A protein surface built mostly of loops and crowded with carboxylates poses a hard problem in recognition. Its polar groups are already well served by water, and a partner that covers them must make up for the solvent it displaces. The site considered here, on an H-type lectin domain protein from Pseudoruegeria, was of this kind, with a tyrosine and a tryptophan set among its acidic residues.

The target sequence was: MKDEVIRTPFIQQLLHLSSSSAVISATDELFNHVDTGDYMWTGDGERRVEMNFIFKQPFLDVPVMSIALSGADADQSTNLRFNLSAENVTATGFTAVFLTWDNTHIARASVSWTAIGPIAQPGAGRTSKTKG

The starting binder, an antibody Fv, was: VH: EVQLQQSGPELVKPGASVKISCKTSGYTFTKGLMYWVKQSLGKSLEWIGGNSPYSGKTTYKQFFKGKATLTVDKSSSTAYMELRSLTSEDSAVYYCARFGLIDGKRSIFWGQGTSVTVSS VL: DIVMTQSQKFMSTSVGDRVSVTCKSSQNVYSVLAWYQQKPGQSPKALIYSASTRYSGVPDHFTGSGSGTDFTLTISNVQSADLAEYFCQQRDTDSSTFGGGTKLEIK

Residues were numbered sequentially along each chain. Those of the antibody are marked heavy or light, and all others belong to the target. Every structure was modeled, so each effect on binding should be read as a prediction rather than a measurement.

At the outset, the heavy chain lay against the stretch from T36 to T42 and reached D75 and H105, while the light chain met D44, D102 and N103. Each trial applied one or two swaps to the best design so far, called the baseline.

The first trial made heavy G32Y/S52N. The glycine, in CDR-H1, had formed backbone hydrogen bonds with T36 and G37, and the serine, in CDR-H2, had hydrogen-bonded to D38. Computed binding went down, and the variant could not be placed reliably on the target. Either larger side chain may have obstructed the close approach of these loops.

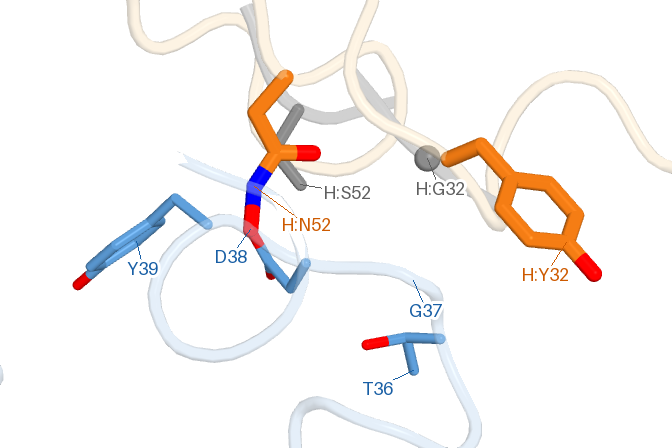
Heavy G32Y/S52N is shown beside target T36 through Y39, with old side chains in gray, new ones in orange and target residues in blue. Here and below, any dashes link polar atoms that lie close in one sampled model; a bond that most other predictions lack is treated as absent in the text.

Light T93V replaced a CDR-L3 threonine whose backbone had hydrogen-bonded to that of D44. Predicted binding was essentially unchanged, and the baseline stood. Valine made no lasting contact, which suggested that the original bond had contributed little.

Light S50A removed the hydroxyl from a CDR-L2 serine that had rested against N103. The variant came out behind in the prediction. Its binding geometry was uncertain, but a plausible reading was that the amide of N103 preferred a polar neighbor.

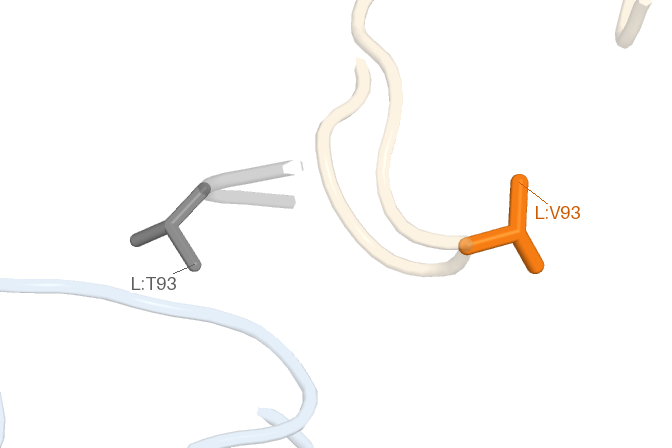

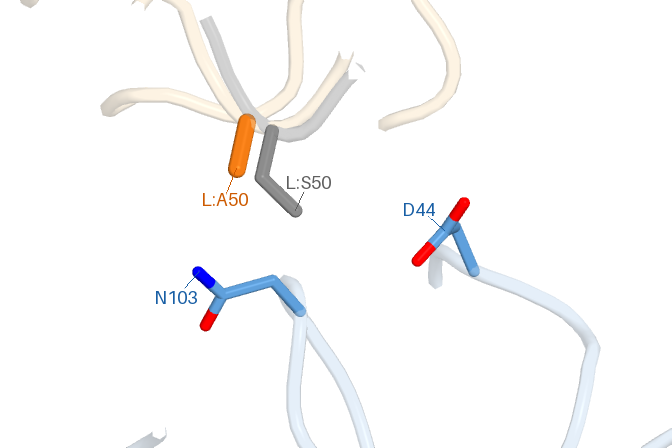The first view shows light T93V with the old binder laid onto the new pose, and the second shows light S50A laid onto the earlier pose near target D44 and N103.

Heavy S55G/R106K came next. The serine had only grazed D38, whereas the CDR-H3 arginine had formed a salt bridge with D75, hydrogen-bonded to the W41 backbone and to H105, and lain against that histidine. Predicted binding was reduced, and no dependable pose emerged. Lysine kept the charge, but its single amino group probably could not serve as many partners as the broad guanidinium had. A cost from the added glycine could not be excluded.

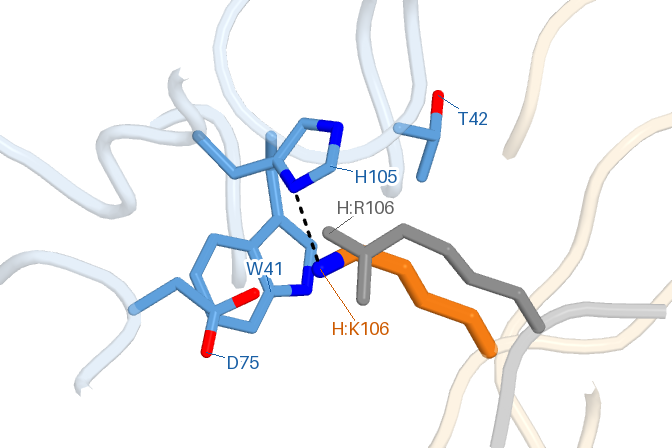
Heavy R106K is shown among target W41, T42, D75 and H105.

In heavy L33D, aspartate took the place of a CDR-H1 leucine packed against Y39. The swap was predicted to diminish binding, so the starting design remained the baseline. The new contacts were unresolved, although a carboxylate would likely have made a poor partner for an aromatic ring on an already acidic surface.

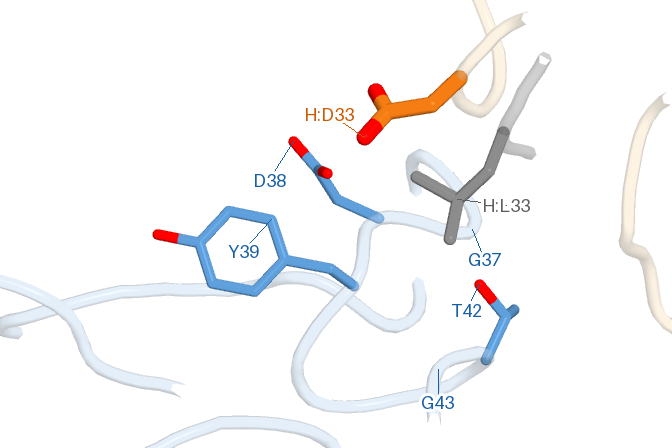
Heavy L33D is laid onto the earlier pose beside target G37, D38, Y39, T42 and G43.

Heavy F99K changed a CDR-H3 phenylalanine that had made no consistent contact with the target. Computed binding went up sharply, and the variant became the baseline. The lysine formed a salt bridge with D44 and a hydrogen bond to the backbone of T42. Its long, flexible side chain apparently delivered a positive charge to acceptors that a phenyl ring could not satisfy. Because the swap came alone, the gain could be assigned to it.

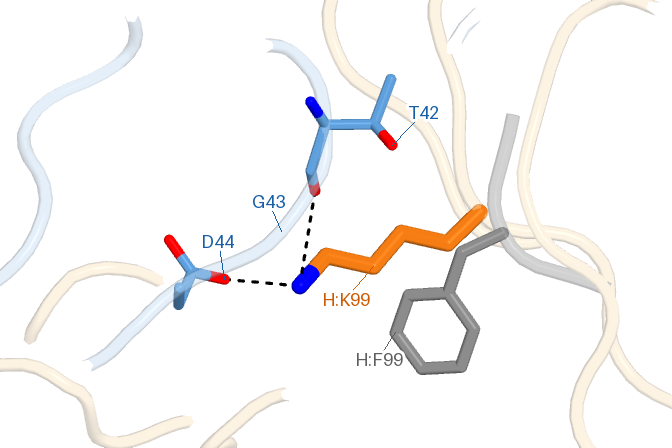
Heavy F99K is shown with target T42, G43 and D44.

Heavy S52G deleted a side chain that, in this new baseline, had only brushed D38. The design came out far behind in the prediction and had no well-defined placement. So faint a contact did not explain so large a loss, though glycine may have loosened CDR-H2.

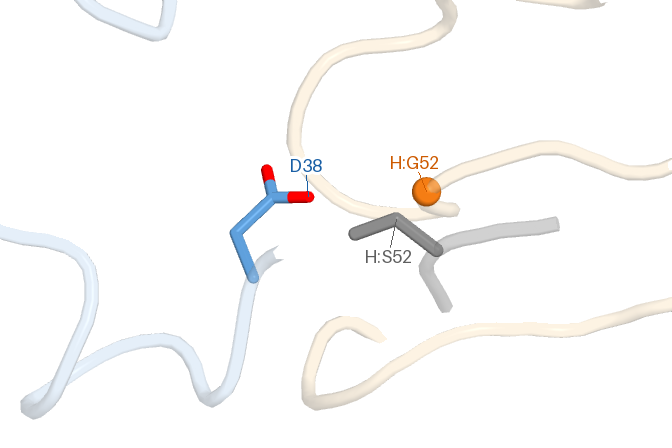
Heavy S52G is shown next to target D38.

The eighth trial combined light V32A/S50N. The CDR-L1 valine had touched D44, G45 and D102, and the serine now both touched and hydrogen-bonded to N103. Predicted binding was improved, and both swaps were carried forward. Alanine settled against N103, while asparagine kept the hydrogen bond to that residue and also reached T78. Light S31 exchanged its backbone hydrogen bond to D102 for backbone and side-chain bonds to N103, and light D92 came close to the like-charged D102. The smaller residue may have let CDR-L1 reseat around N103, but neither swap was tested alone.

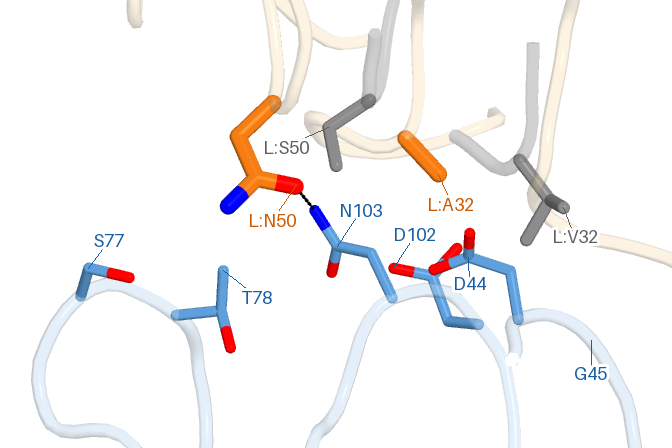
Light V32A/S50N is shown with target D44, G45, S77, T78, D102 and N103.

Heavy K99S/light Y30S put serines in place of the lysine paired with D44 and a CDR-L1 tyrosine lying against D102. Computed binding went down steeply, and the model settled on no clear arrangement. Serine could supply neither the charge of the one nor the broad surface of the other. Given the earlier gain from that lysine, its removal was a likely cause, with the tyrosine's share unknown.

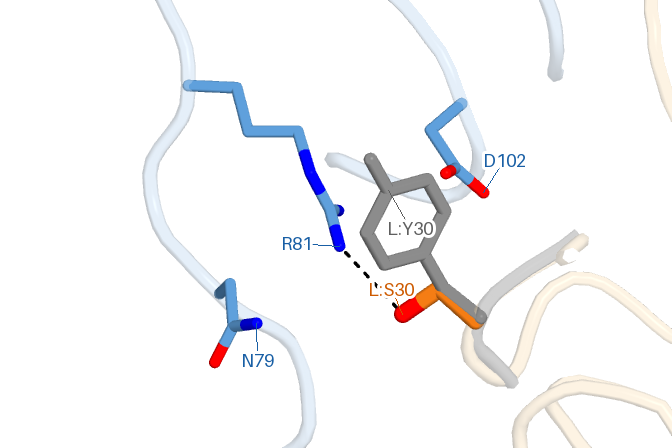
Light Y30S is shown near target N79, R81 and D102.

Heavy K57L altered a CDR-H2 lysine that had leaned on Y39. This variant fell behind the baseline in the prediction. Leucine still touched Y39, while elsewhere light R91 gained a salt bridge with D44 and light S31 lost a hydrogen bond to N103. The local contacts offered no clear explanation, but hydrophobicity alone was evidently not enough beside this ring.

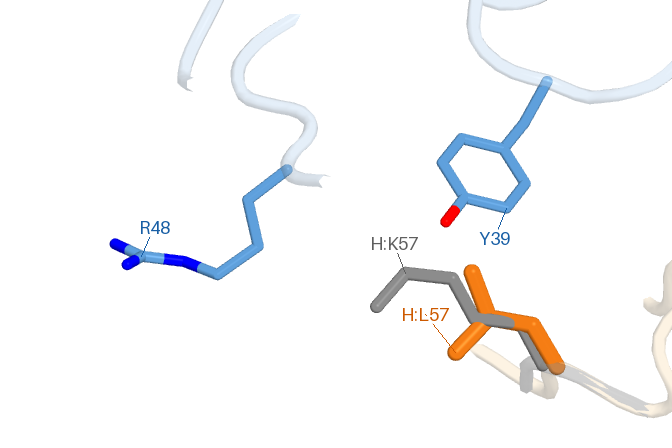
Heavy K57L is shown with target Y39 and R48.

Light A32R/D94Y replaced the alanine beside N103 and a CDR-L3 aspartate hydrogen-bonded to the backbone of E46. The pair was predicted to diminish binding greatly. No trustworthy pose was available to show why. Arginine may have been too bulky despite its complementary charge, or tyrosine may have disrupted the contact with E46.

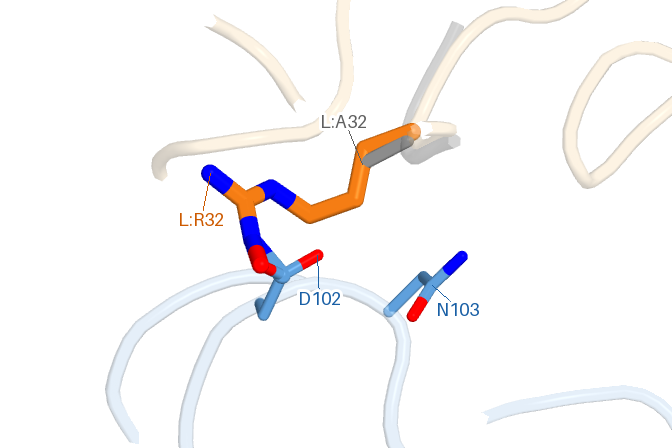
Light A32R is shown beside target D102 and N103.

Light V29H/A32L changed the same alanine along with a CDR-L1 valine at the fringe of D102. Predicted binding was strongly reduced. Histidine found no stable partner, and leucine touched D44, D102 and N103. Light Y30 lost its contact with D102, light S31 its backbone bond to N103, and heavy K31 its contact with D35. A new salt bridge from light R91 to D44 and a backbone bond from heavy G32 to G37 did not compensate. The added bulk had probably displaced CDR-L1, so that one residue touched more of the target while its neighbors lost their hold.

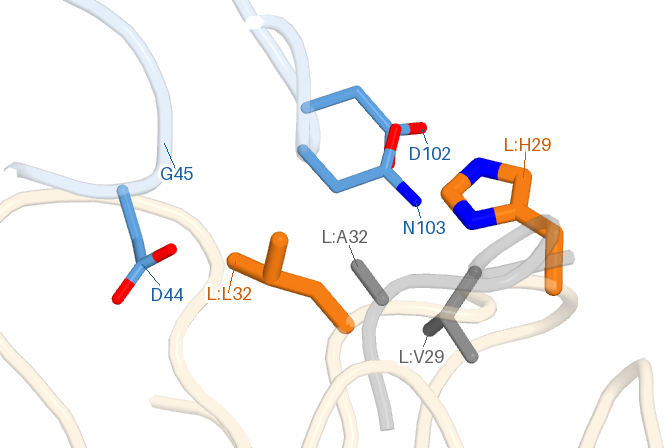
Light V29H/A32L is shown with target D44, G45, D102 and N103.

The thirteenth trial paired heavy K57Y/light D92S. The lysine had rested on Y39, and the CDR-L3 aspartate had pressed against D102, bringing two negative charges together. The design came out ahead in the prediction and became the baseline. Tyrosine maintained the Y39 contact, serine hydrogen-bonded to D102, and light D94 gained packing against E46. Turning a repulsion into a hydrogen bond was an appealing explanation, but an aromatic ring might also have suited Y39 in a way that leucine had not.

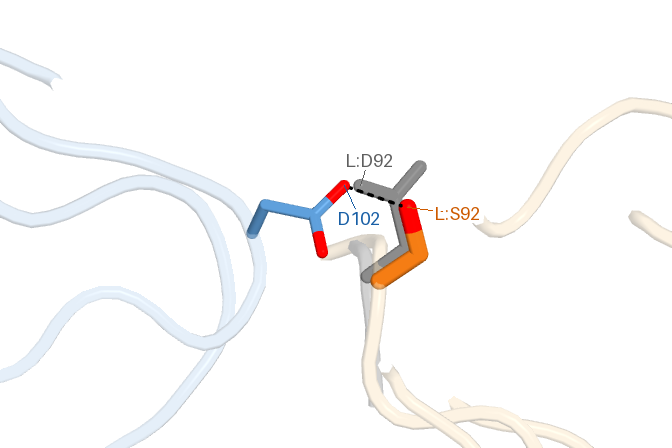
Light D92S is shown facing target D102.

Heavy L33P replaced the leucine that by now touched both Y39 and T42. Computed binding went down by a wide margin. Proline retained only the Y39 contact, and heavy K99 lost its hydrogen bond to the T42 backbone, merely resting against that residue instead. Together with the aspartate result, this suggested that the position needed both nonpolar character and reach, although proline might also have strained the loop.

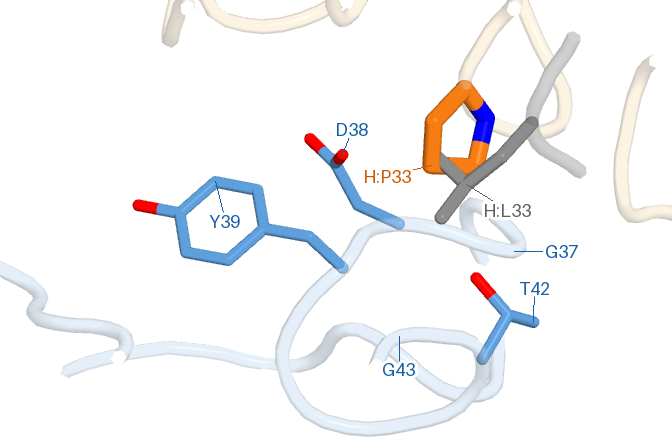
Heavy L33P is shown with target G37, D38, Y39, T42 and G43.

Heavy K31Y/L101Q exchanged a CDR-H1 lysine that had touched T36 and a CDR-H3 leucine packed against W41. Predicted binding stayed about level, and the swaps were not kept. Tyrosine spread along V34 through G37 and hydrogen-bonded to the V34 backbone, while glutamine scarcely reached W41. Heavy G32 shifted its backbone bond from T36 to G37, heavy R106 gained packing with W41, light N50 bonded to S77, and light D94 lost its packing with E46. Gains and losses may have canceled, or neither swap may have mattered much.

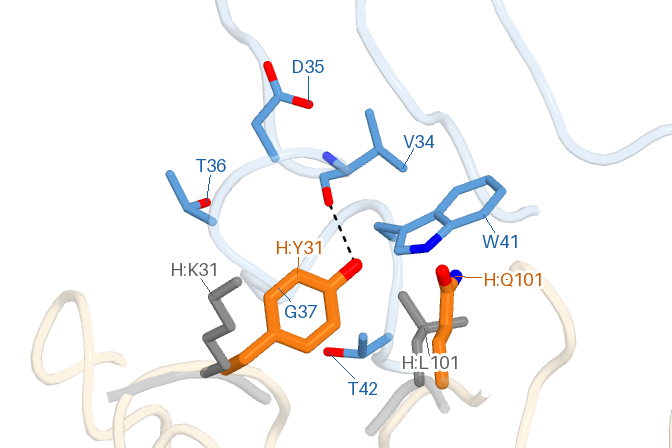
Heavy K31Y/L101Q is shown with target V34 through G37, W41 and T42.

Heavy S52I/light N50Q changed a serine then hydrogen-bonded to D38 and the asparagine that had touched T78 and bonded to N103. Together the swaps were predicted to diminish binding severely, and the geometry of the complex was left in doubt. Isoleucine offered branched hydrocarbon where a hydroxyl had met a carboxylate, and glutamine carried its amide one carbon farther out. Either could have spoiled a closely spaced polar contact.

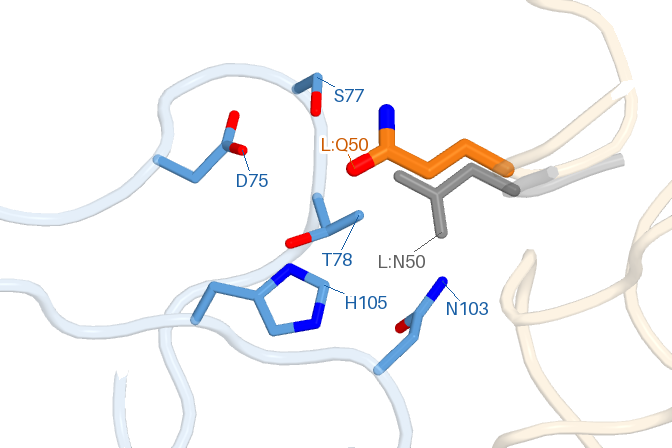
Light N50Q is laid onto the earlier pose near target D75, S77, T78, N103 and H105.

The best design was therefore that of the thirteenth trial, carrying heavy K57Y/F99K and light V32A/S50N/D92S. It came out far ahead of the starting antibody in the prediction, with a confidently modeled interface.

Its sequence was: VH: EVQLQQSGPELVKPGASVKISCKTSGYTFTKGLMYWVKQSLGKSLEWIGGNSPYSGYTTYKQFFKGKATLTVDKSSSTAYMELRSLTSEDSAVYYCARKGLIDGKRSIFWGQGTSVTVSS VL: DIVMTQSQKFMSTSVGDRVSVTCKSSQNVYSALAWYQQKPGQSPKALIYNASTRYSGVPDHFTGSGSGTDFTLTISNVQSADLAEYFCQQRSTDSSTFGGGTKLEIK

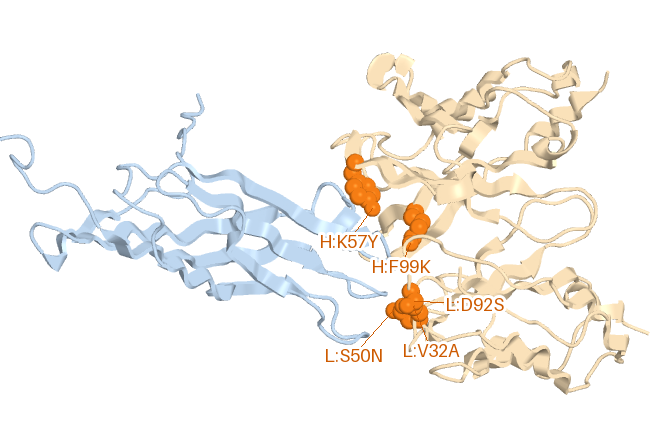
The whole final complex is shown with the target in pale blue, the binder in pale orange and the side chains that differ from the start as orange spheres.

Taken together, the predictions favored positive charge placed where it could pair with a carboxylate and also bond to the target's backbone. Heavy K99, serving D44 and T42, was the clearest case, and heavy R106 appeared to play a similar part at D75, W41 and H105. The target's aromatic residues were covered by heavy L33 and Y57 at Y39 and by heavy L101 at W41, with the evidence strongest for keeping leucine at heavy 33.

Around these contacts, the favored side chains were compact: serine at heavy 52 beside D38, serine at light 92 beside D102, and alanine at light 32 with asparagine at light 50 around N103. Those light-chain choices, like tyrosine at heavy 57, were adopted only in paired swaps. The predictions argued against aspartate or proline at heavy 33, glycine at heavy 52, leucine at heavy 57 and alanine at light 50. Less directly, they discouraged bulk at light 32 and at heavy 32 and 52, and an acidic side chain facing D102.